Student: Which surface of the target does this nanobody cover? The target is the excreted virulence factor EspC from Kribbella, or possibly one domain of it.

Its sequence is: MTEASQPTGDLDVEAVIQELTEIGKAGKYLDGGPGEARARELGGQLDTHGGVQGMRAALAQVASRLPDPGAARELEYAWDGIGSWLG

The starting nanobody is: EVQLLESGGGEVQPGGSLRLSCAASGFTFSGYPMSWYRQAPGKQREWVSTISPGGSTDYAESVKGRFTISRDNAKNTLYLQMSSLRAEDTAVYYCATREGVAGMLEDPDAMDYWGQGTLVTVKP

Backbone model:
Amino acid sequence: MTEASQPTGDLDVEAVIQELTEIGKAGKYLDGGPGEARARELGGQLDTHGGVQGMRAALAQVASRLPDPGAARELEYAWDGIGSWLG
Amino acid sequence: EVQLLESGGGEVQPGGSLRLSCAASGFTFSGYPMSWYRQAPGKQREWVSTISPGGSTDYAESVKGRFTISRDNAKNTLYLQMSSLRAEDTAVYYCATREGVAGMLEDPDAMDYWGQGTLVTVKP
């Protein structure tokens, strides 16, 4: 753990967006289990990196990549309570 | 077709209270964040408050502690309870929402749908 779970000063936002997109394609944002937990963890990383504005920008990118546009609404909801996020 | 219709505006003395309502139709109301905005004469439209689908709320600093946003998903209705009203609260009040997820909820340019507004006048 030499890099430590260090803060997200150099967060790879594109990798986060891609991982969120894969969770969404699998329909797992609100699964009550590991998909939801991971989506929320990634939202927390985005919040630490760029705050609510960073989270909104990433959500817009994820939404553009999902085959079901409604899935982005589910991610918005899954992030409720992270930082200043209202979802 | 999305429709939003505000009601409950009127004249009130300083220190008084009003409750605004916004009847919503044409979308699955319970799945969307809903916002109140207001526009005073000669000013730009300003954000007042937002409530998430899950019930989390946030408020403009100028109204915190005096206004309470709420929603009744069974009635497809958004509310704004206004208390301790002041002359500077005089404005046309709008409810708003958006179809997408982009942009900040406090940014009027991120909203896609607006009601026609209801006038609140707080007497001097």

Tutor: It covers a helical surface that includes the target's R56, L59, R73, E76 and Y77, along with loop residues D80, L86 and G87. Numbering runs sequentially along each chain, not by an antibody scheme. All structures and binding effects here are computed rather than measured.

Student: Take that nanobody as the parent sequence, to be replaced whenever a variant does better. Is binding lost with Y32Q?

Tutor: Yes, predicted binding declines sharply. The binder's Y32, in CDR1, rests against the target's R73, whereas the glutamine variant cannot be placed reliably. An aromatic ring offers arginine a broad, flat face, which glutamine probably cannot replace.

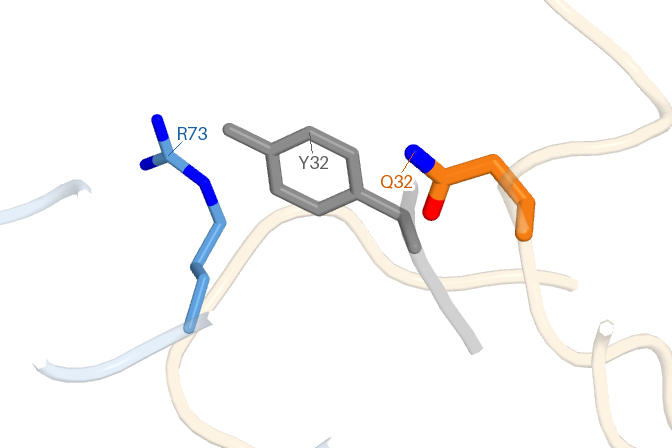
Y32Q is shown beside target R73, with the old side chain gray, the new one orange and the target's residues blue. Throughout, dashed lines are the polar contacts of just the one model drawn; a bond that most other predictions lack is treated as absent in the text.

Student: If the binder carried L105R, would its binding get stronger?

Tutor: No, it is predicted to weaken greatly. L105 in CDR3 touches the target's R56 and L86, and with arginine no dependable complex emerges. The change likely spoils a hydrophobic contact while bringing two positive charges together.

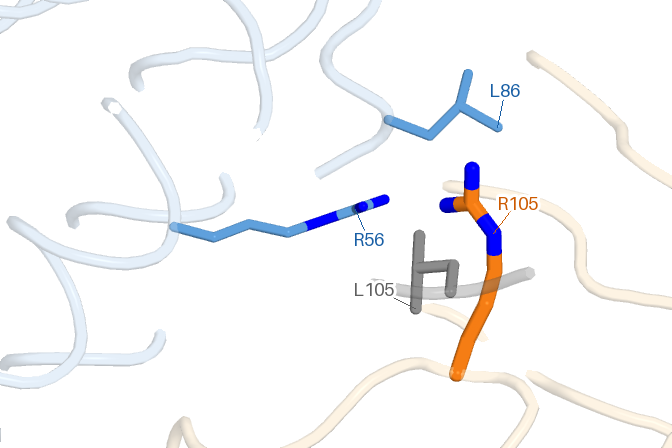
L105R is shown with target residues R56 and L86.

Student: Could R98E cost the binder some of its grip?

Tutor: Yes, the modelled grip loosens a great deal. R98 in CDR3 forms a salt bridge with the target's E76, although it also lies near the target's positive R56. The variant's placement is uncertain, but reversing the charge presumably turns attraction to E76 into repulsion.

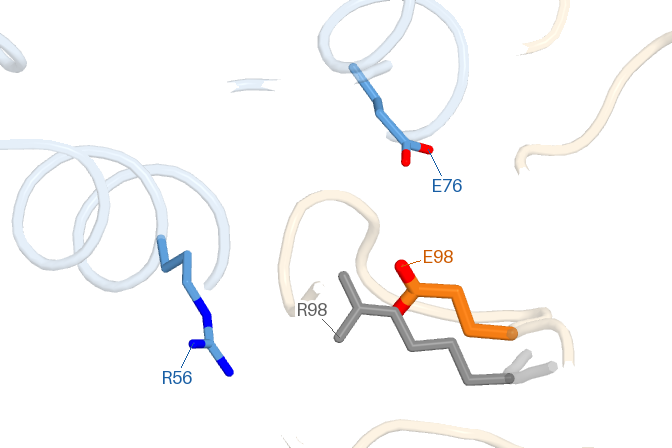
R98E is shown with target residues R56 and E76.

Student: What is the expected effect of V101M on binding?

Tutor: It is expected to diminish binding. V101 in CDR3 nestles among the target's L59, A72, R73 and E76, with a backbone hydrogen bond to the target's R56. Methionine yields no trustworthy arrangement. It is also hydrophobic, but may be too long for this space.

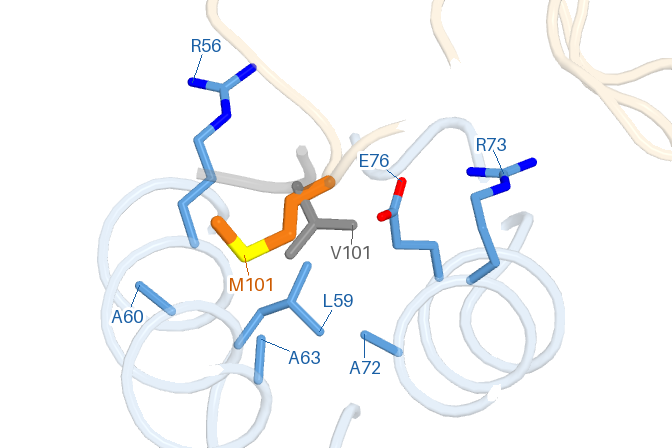
V101M appears among target residues R56, L59, A72, R73 and E76.

Student: Which word fits the V101E variant's binding, stronger or weaker?

Tutor: Weaker, and by a lot, in the prediction. There is no reliable structure to inspect, but glutamate would plausibly push a charge into valine's partly hydrophobic niche, next to the target's negative E76.

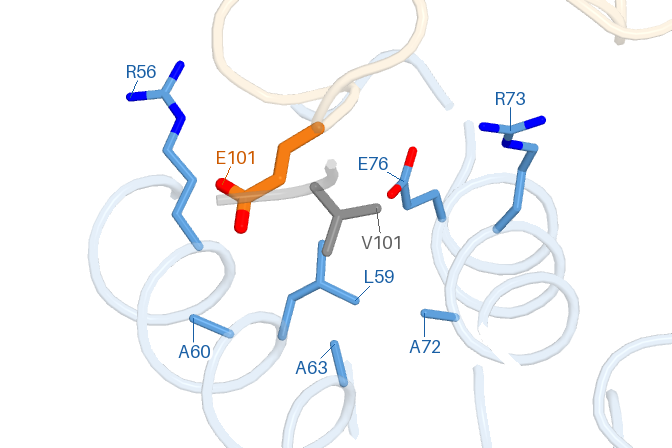
V101E appears among target residues R56, L59, A72, R73 and E76.

Student: Is binding lost with R98A?

Tutor: Yes, computed binding declines, and the binder's position becomes uncertain. Alanine cannot form the salt bridge to the target's E76. The setback is smaller than with glutamate, which suggests that losing the attraction costs something and adding repulsion costs more.

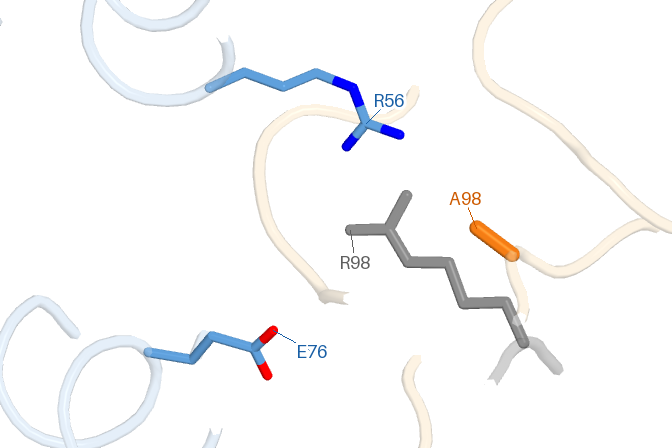
R98A is drawn with the target's R56 and E76.

Student: If the binder carried S52K, would it bind more strongly?

Tutor: No, it is expected to bind much more weakly. S52 in CDR2 sits against the target's L86 and G87. The lysine variant has no convincing fit, perhaps because a long, charged side chain lacks room there.

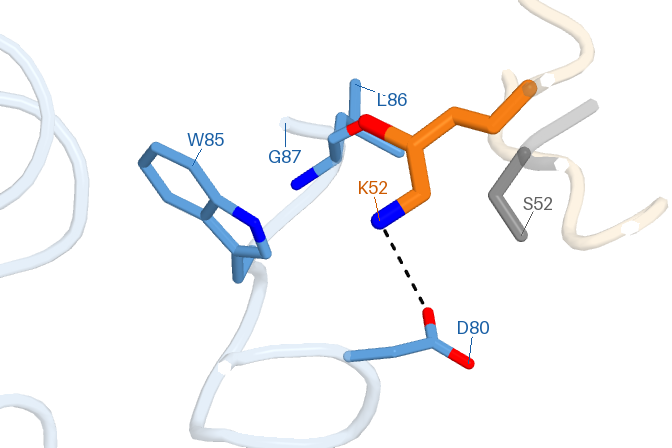
S52K is drawn with the target's D80, W85, L86 and G87.

Student: Could S52Y loosen the grip?

Tutor: Yes, the predicted grip loosens severely, again without a dependable binding geometry. Tyrosine keeps a hydroxyl but adds a large ring where serine meets the target's L86 and G87. Two chemically different, larger residues both fare badly, so size is the likely problem.

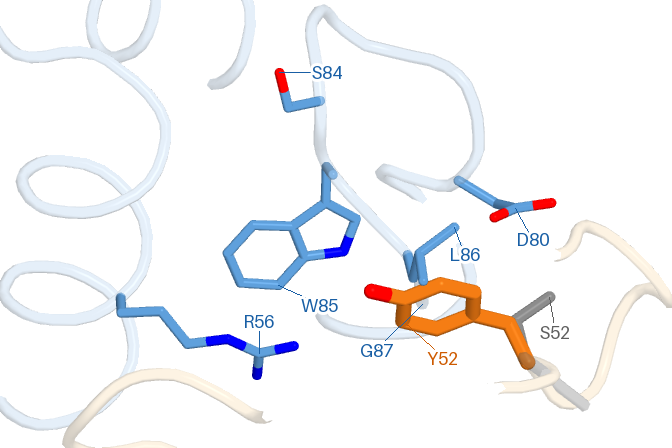
The S52Y variant is laid onto the parent's pose, near target residues D80, W85, L86 and G87.

Student: What effect should I expect from S56R?

Tutor: It is expected to enhance binding greatly, and this variant becomes the parent sequence. In CDR2, serine hydrogen-bonds to the target's D80, while arginine lies against the target's G81, and the binder's G54 gains a backbone hydrogen bond to D80. Meanwhile, the binder's V101 loses its backbone bond to the target's R56, and the binder's M104 leaves the target's V52 and Q53. A better fit along the target's loop may outweigh those losses.

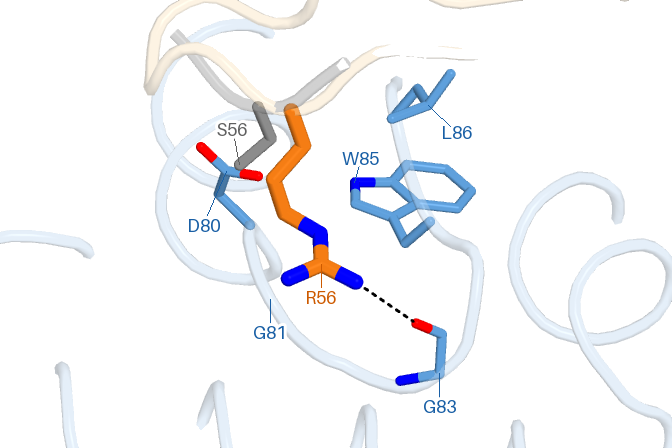
S56R is shown with target residues D80, G81, G83, W85 and L86.

Student: Stronger or weaker with G100A?

Tutor: Much weaker, according to the model. G100 in CDR3 makes a backbone hydrogen bond to the target's R73, and the alanine variant cannot be positioned with confidence. The added methyl may crowd the interface or disfavor a backbone shape that glycine adopts easily.

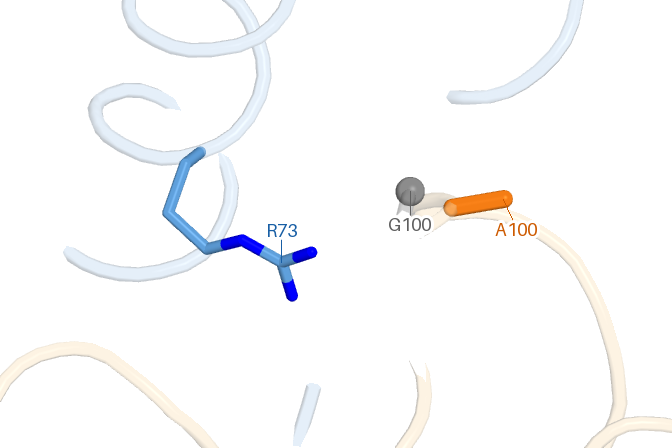
G100A is shown beside the target's R73.

Student: Is binding lost with A102G?

Tutor: Yes, predicted binding declines. A102 in CDR3 only grazes the target's A60, and glycine only grazes the target's R56 and L59. The contacts don't explain the decline, though a more flexible loop could contribute.

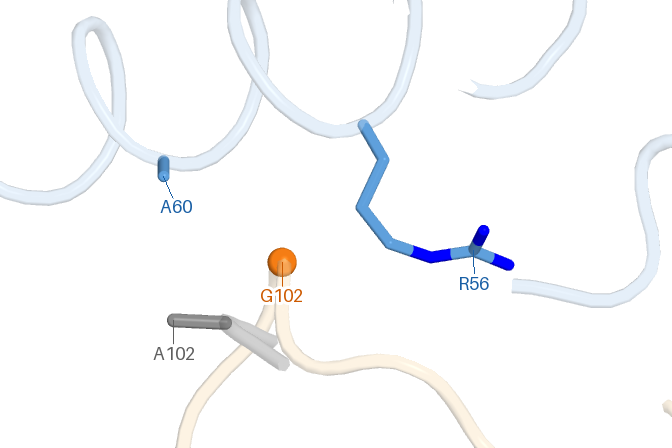
A102G appears with target residues R56 and A60.

Student: If the binder carried G54K, would binding get stronger?

Tutor: Yes, it is predicted to strengthen, so G54K joins S56R in the parent sequence. This CDR2 position keeps its backbone hydrogen bond to the target's D80, and lysine adds packing against the target's Y77 and D80. That apparently outweighs having the target's positive R40 nearby.

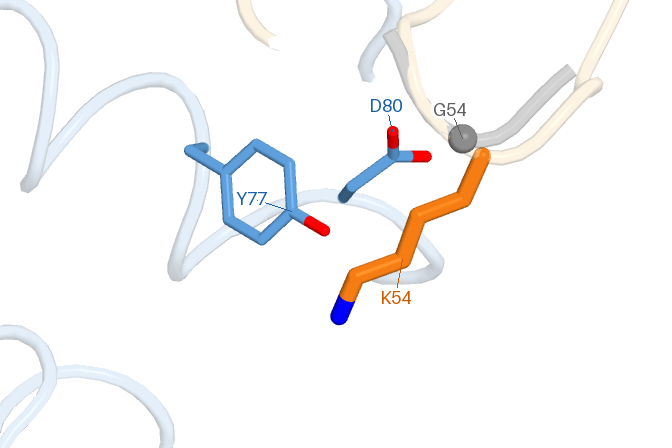
G54K appears with target residues Y77 and D80.

Student: Could G31R cost the binder some grip?

Tutor: No, the modelled grip tightens, and G31R is carried forward too. Glycine at this CDR1 position hardly reaches the target's R73, E76 and Y77, whereas arginine lies against R73 and Y77. The gain probably comes from covering surface that glycine leaves open.

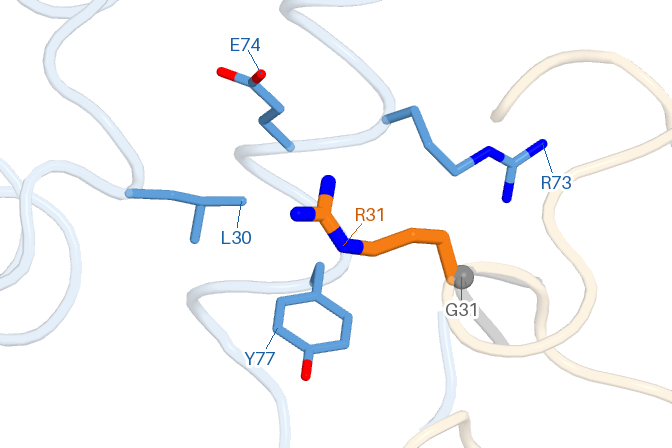
G31R is drawn with the target's L30, R73, E74 and Y77.

Student: In short, what should V101P do to binding?

Tutor: It is expected to diminish binding greatly. Valine's packing with the target's L59, A72, R73 and E76 shrinks to a faint touch on E76. The binder's R98 and G100 lose their backbone hydrogen bonds to R73, its P33 shifts from the target's E76 to G87, and its G103 gains a backbone bond to the target's R56. Proline's constrained backbone seems to disturb the whole loop.

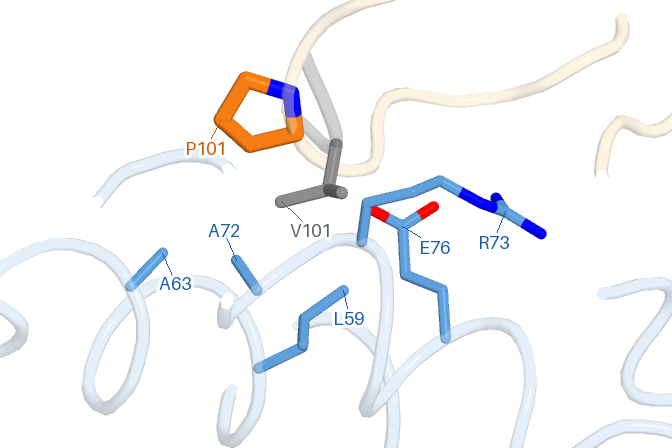
V101P is drawn with the target's L59, A63, A72, R73 and E76.

Student: Pick the word for the K54V variant's binding: stronger or weaker?

Tutor: Weaker, by a wide predicted margin. Valine keeps the backbone bond and packing with the target's D80 and avoids the like charge of the target's R40, but it loses the target's Y77. Glycine also lacks that packing, which suggests that lysine's reach matters. Its charge near D80 may help too.

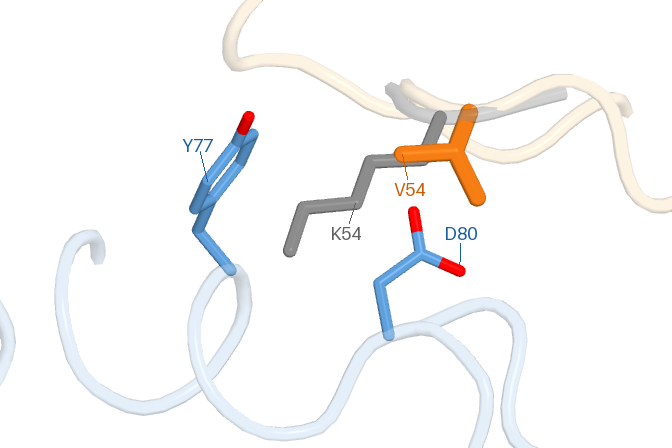
K54V is shown with target residues Y77 and D80.

Student: Is binding lost with L105M?

Tutor: No, computed binding is roughly preserved, and the parent sequence keeps leucine. Leucine rests on the target's L86 and G87, while methionine just brushes G87. New hydrogen bonds may compensate, from the binder's R98 to the backbone of G87 and from the binder's G103 backbone to the target's R56, although R98 also comes near that positive R56.

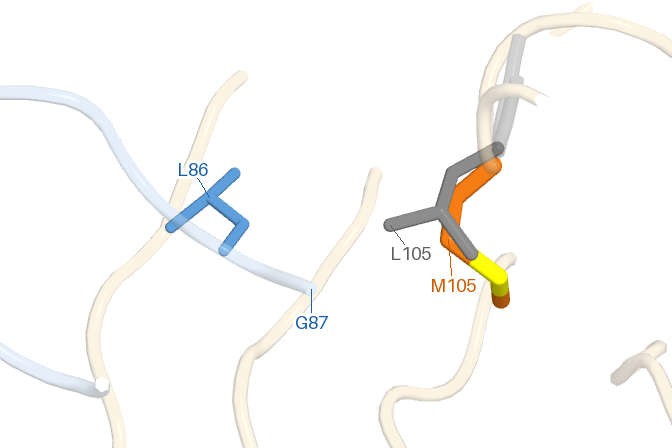
L105M is shown with target residues L86 and G87.

Student: Would binding get stronger if the binder carried R31L?

Tutor: No, predicted binding stays about the same, so arginine remains. Leucine meets the same target residues, R73 and Y77. This suggests that position 31 contributes through packing and has little need of a positive charge.

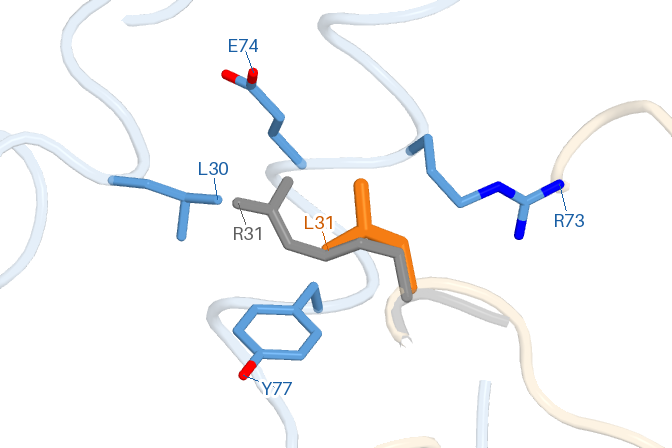
R31L appears with the target's L30, R73, E74 and Y77.

Student: Could R98E cost the present parent sequence some of its grip?

Tutor: Yes, the modelled grip loosens drastically. Arginine, though near the like-charged R73 of the target, makes a backbone hydrogen bond to it and a salt bridge to the target's E76. Glutamate has neither and puts a negative charge beside E76. The binder's E99 and G100 also lose their backbone bonds to R73, and its P33 loses contact with E76. New contacts from the binder's R31, P53 and A102 apparently cannot make up for this.

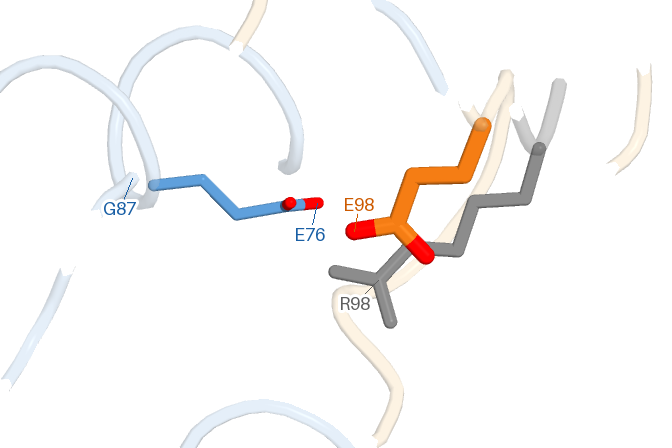
R98E appears with the target's E76 and G87.

Student: Which design comes out best overall?

Tutor: The one carrying S56R, G54K and G31R. It is predicted to bind far better than the start, and its interface is modelled with confidence.

Its sequence is: EVQLLESGGGEVQPGGSLRLSCAASGFTFSRYPMSWYRQAPGKQREWVSTISPKGRTDYAESVKGRFTISRDNAKNTLYLQMSSLRAEDTAVYYCATREGVAGMLEDPDAMDYWGQGTLVTVKP

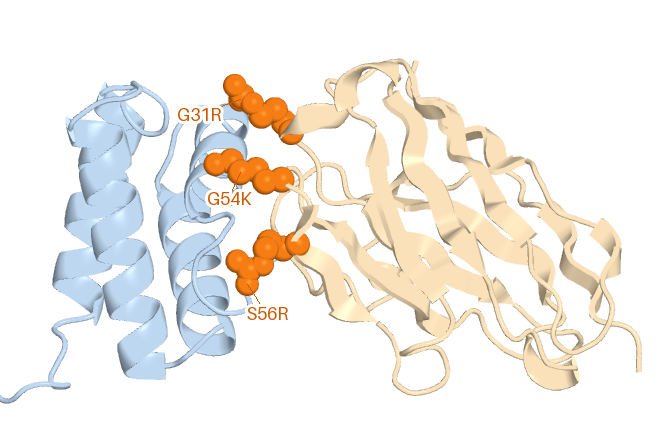
The whole final complex is shown with the target pale blue, the binder pale orange and the side chains that differ from the start as orange spheres.

Student: So what does this target want from a binder?

Tutor: The predictions favor a CDR3 that fits closely around the target's R73 and E76. That means arginine at binder position 98 for the salt bridge, glycine at 100 and a compact, hydrophobic valine at 101, with backbone hydrogen bonds from positions 98 to 100 to R73. Alanine is preferred to glycine at 102, and either leucine or methionine serves at 105.

In CDR1, they favor tyrosine at 32 against the target's R73, and a side chain at 31 large enough to meet R73 and Y77, whether arginine or leucine. In CDR2, they favor a small serine at 52, which in the final design hydrogen-bonds to the target's D80. Longer side chains suit the nearby positions: lysine at 54 reaches the target's Y77 and D80, and arginine at 56 hydrogen-bonds to the backbone of the target's G81 and G83.

On the binder, the predictions argue against bulk at 52, a short side chain at 54, loss of the ring at 32, and arginine at 105. They also disfavor removing or reversing the charge at 98, adding even a methyl at 100, and putting a long, acidic or backbone-constraining residue at 101.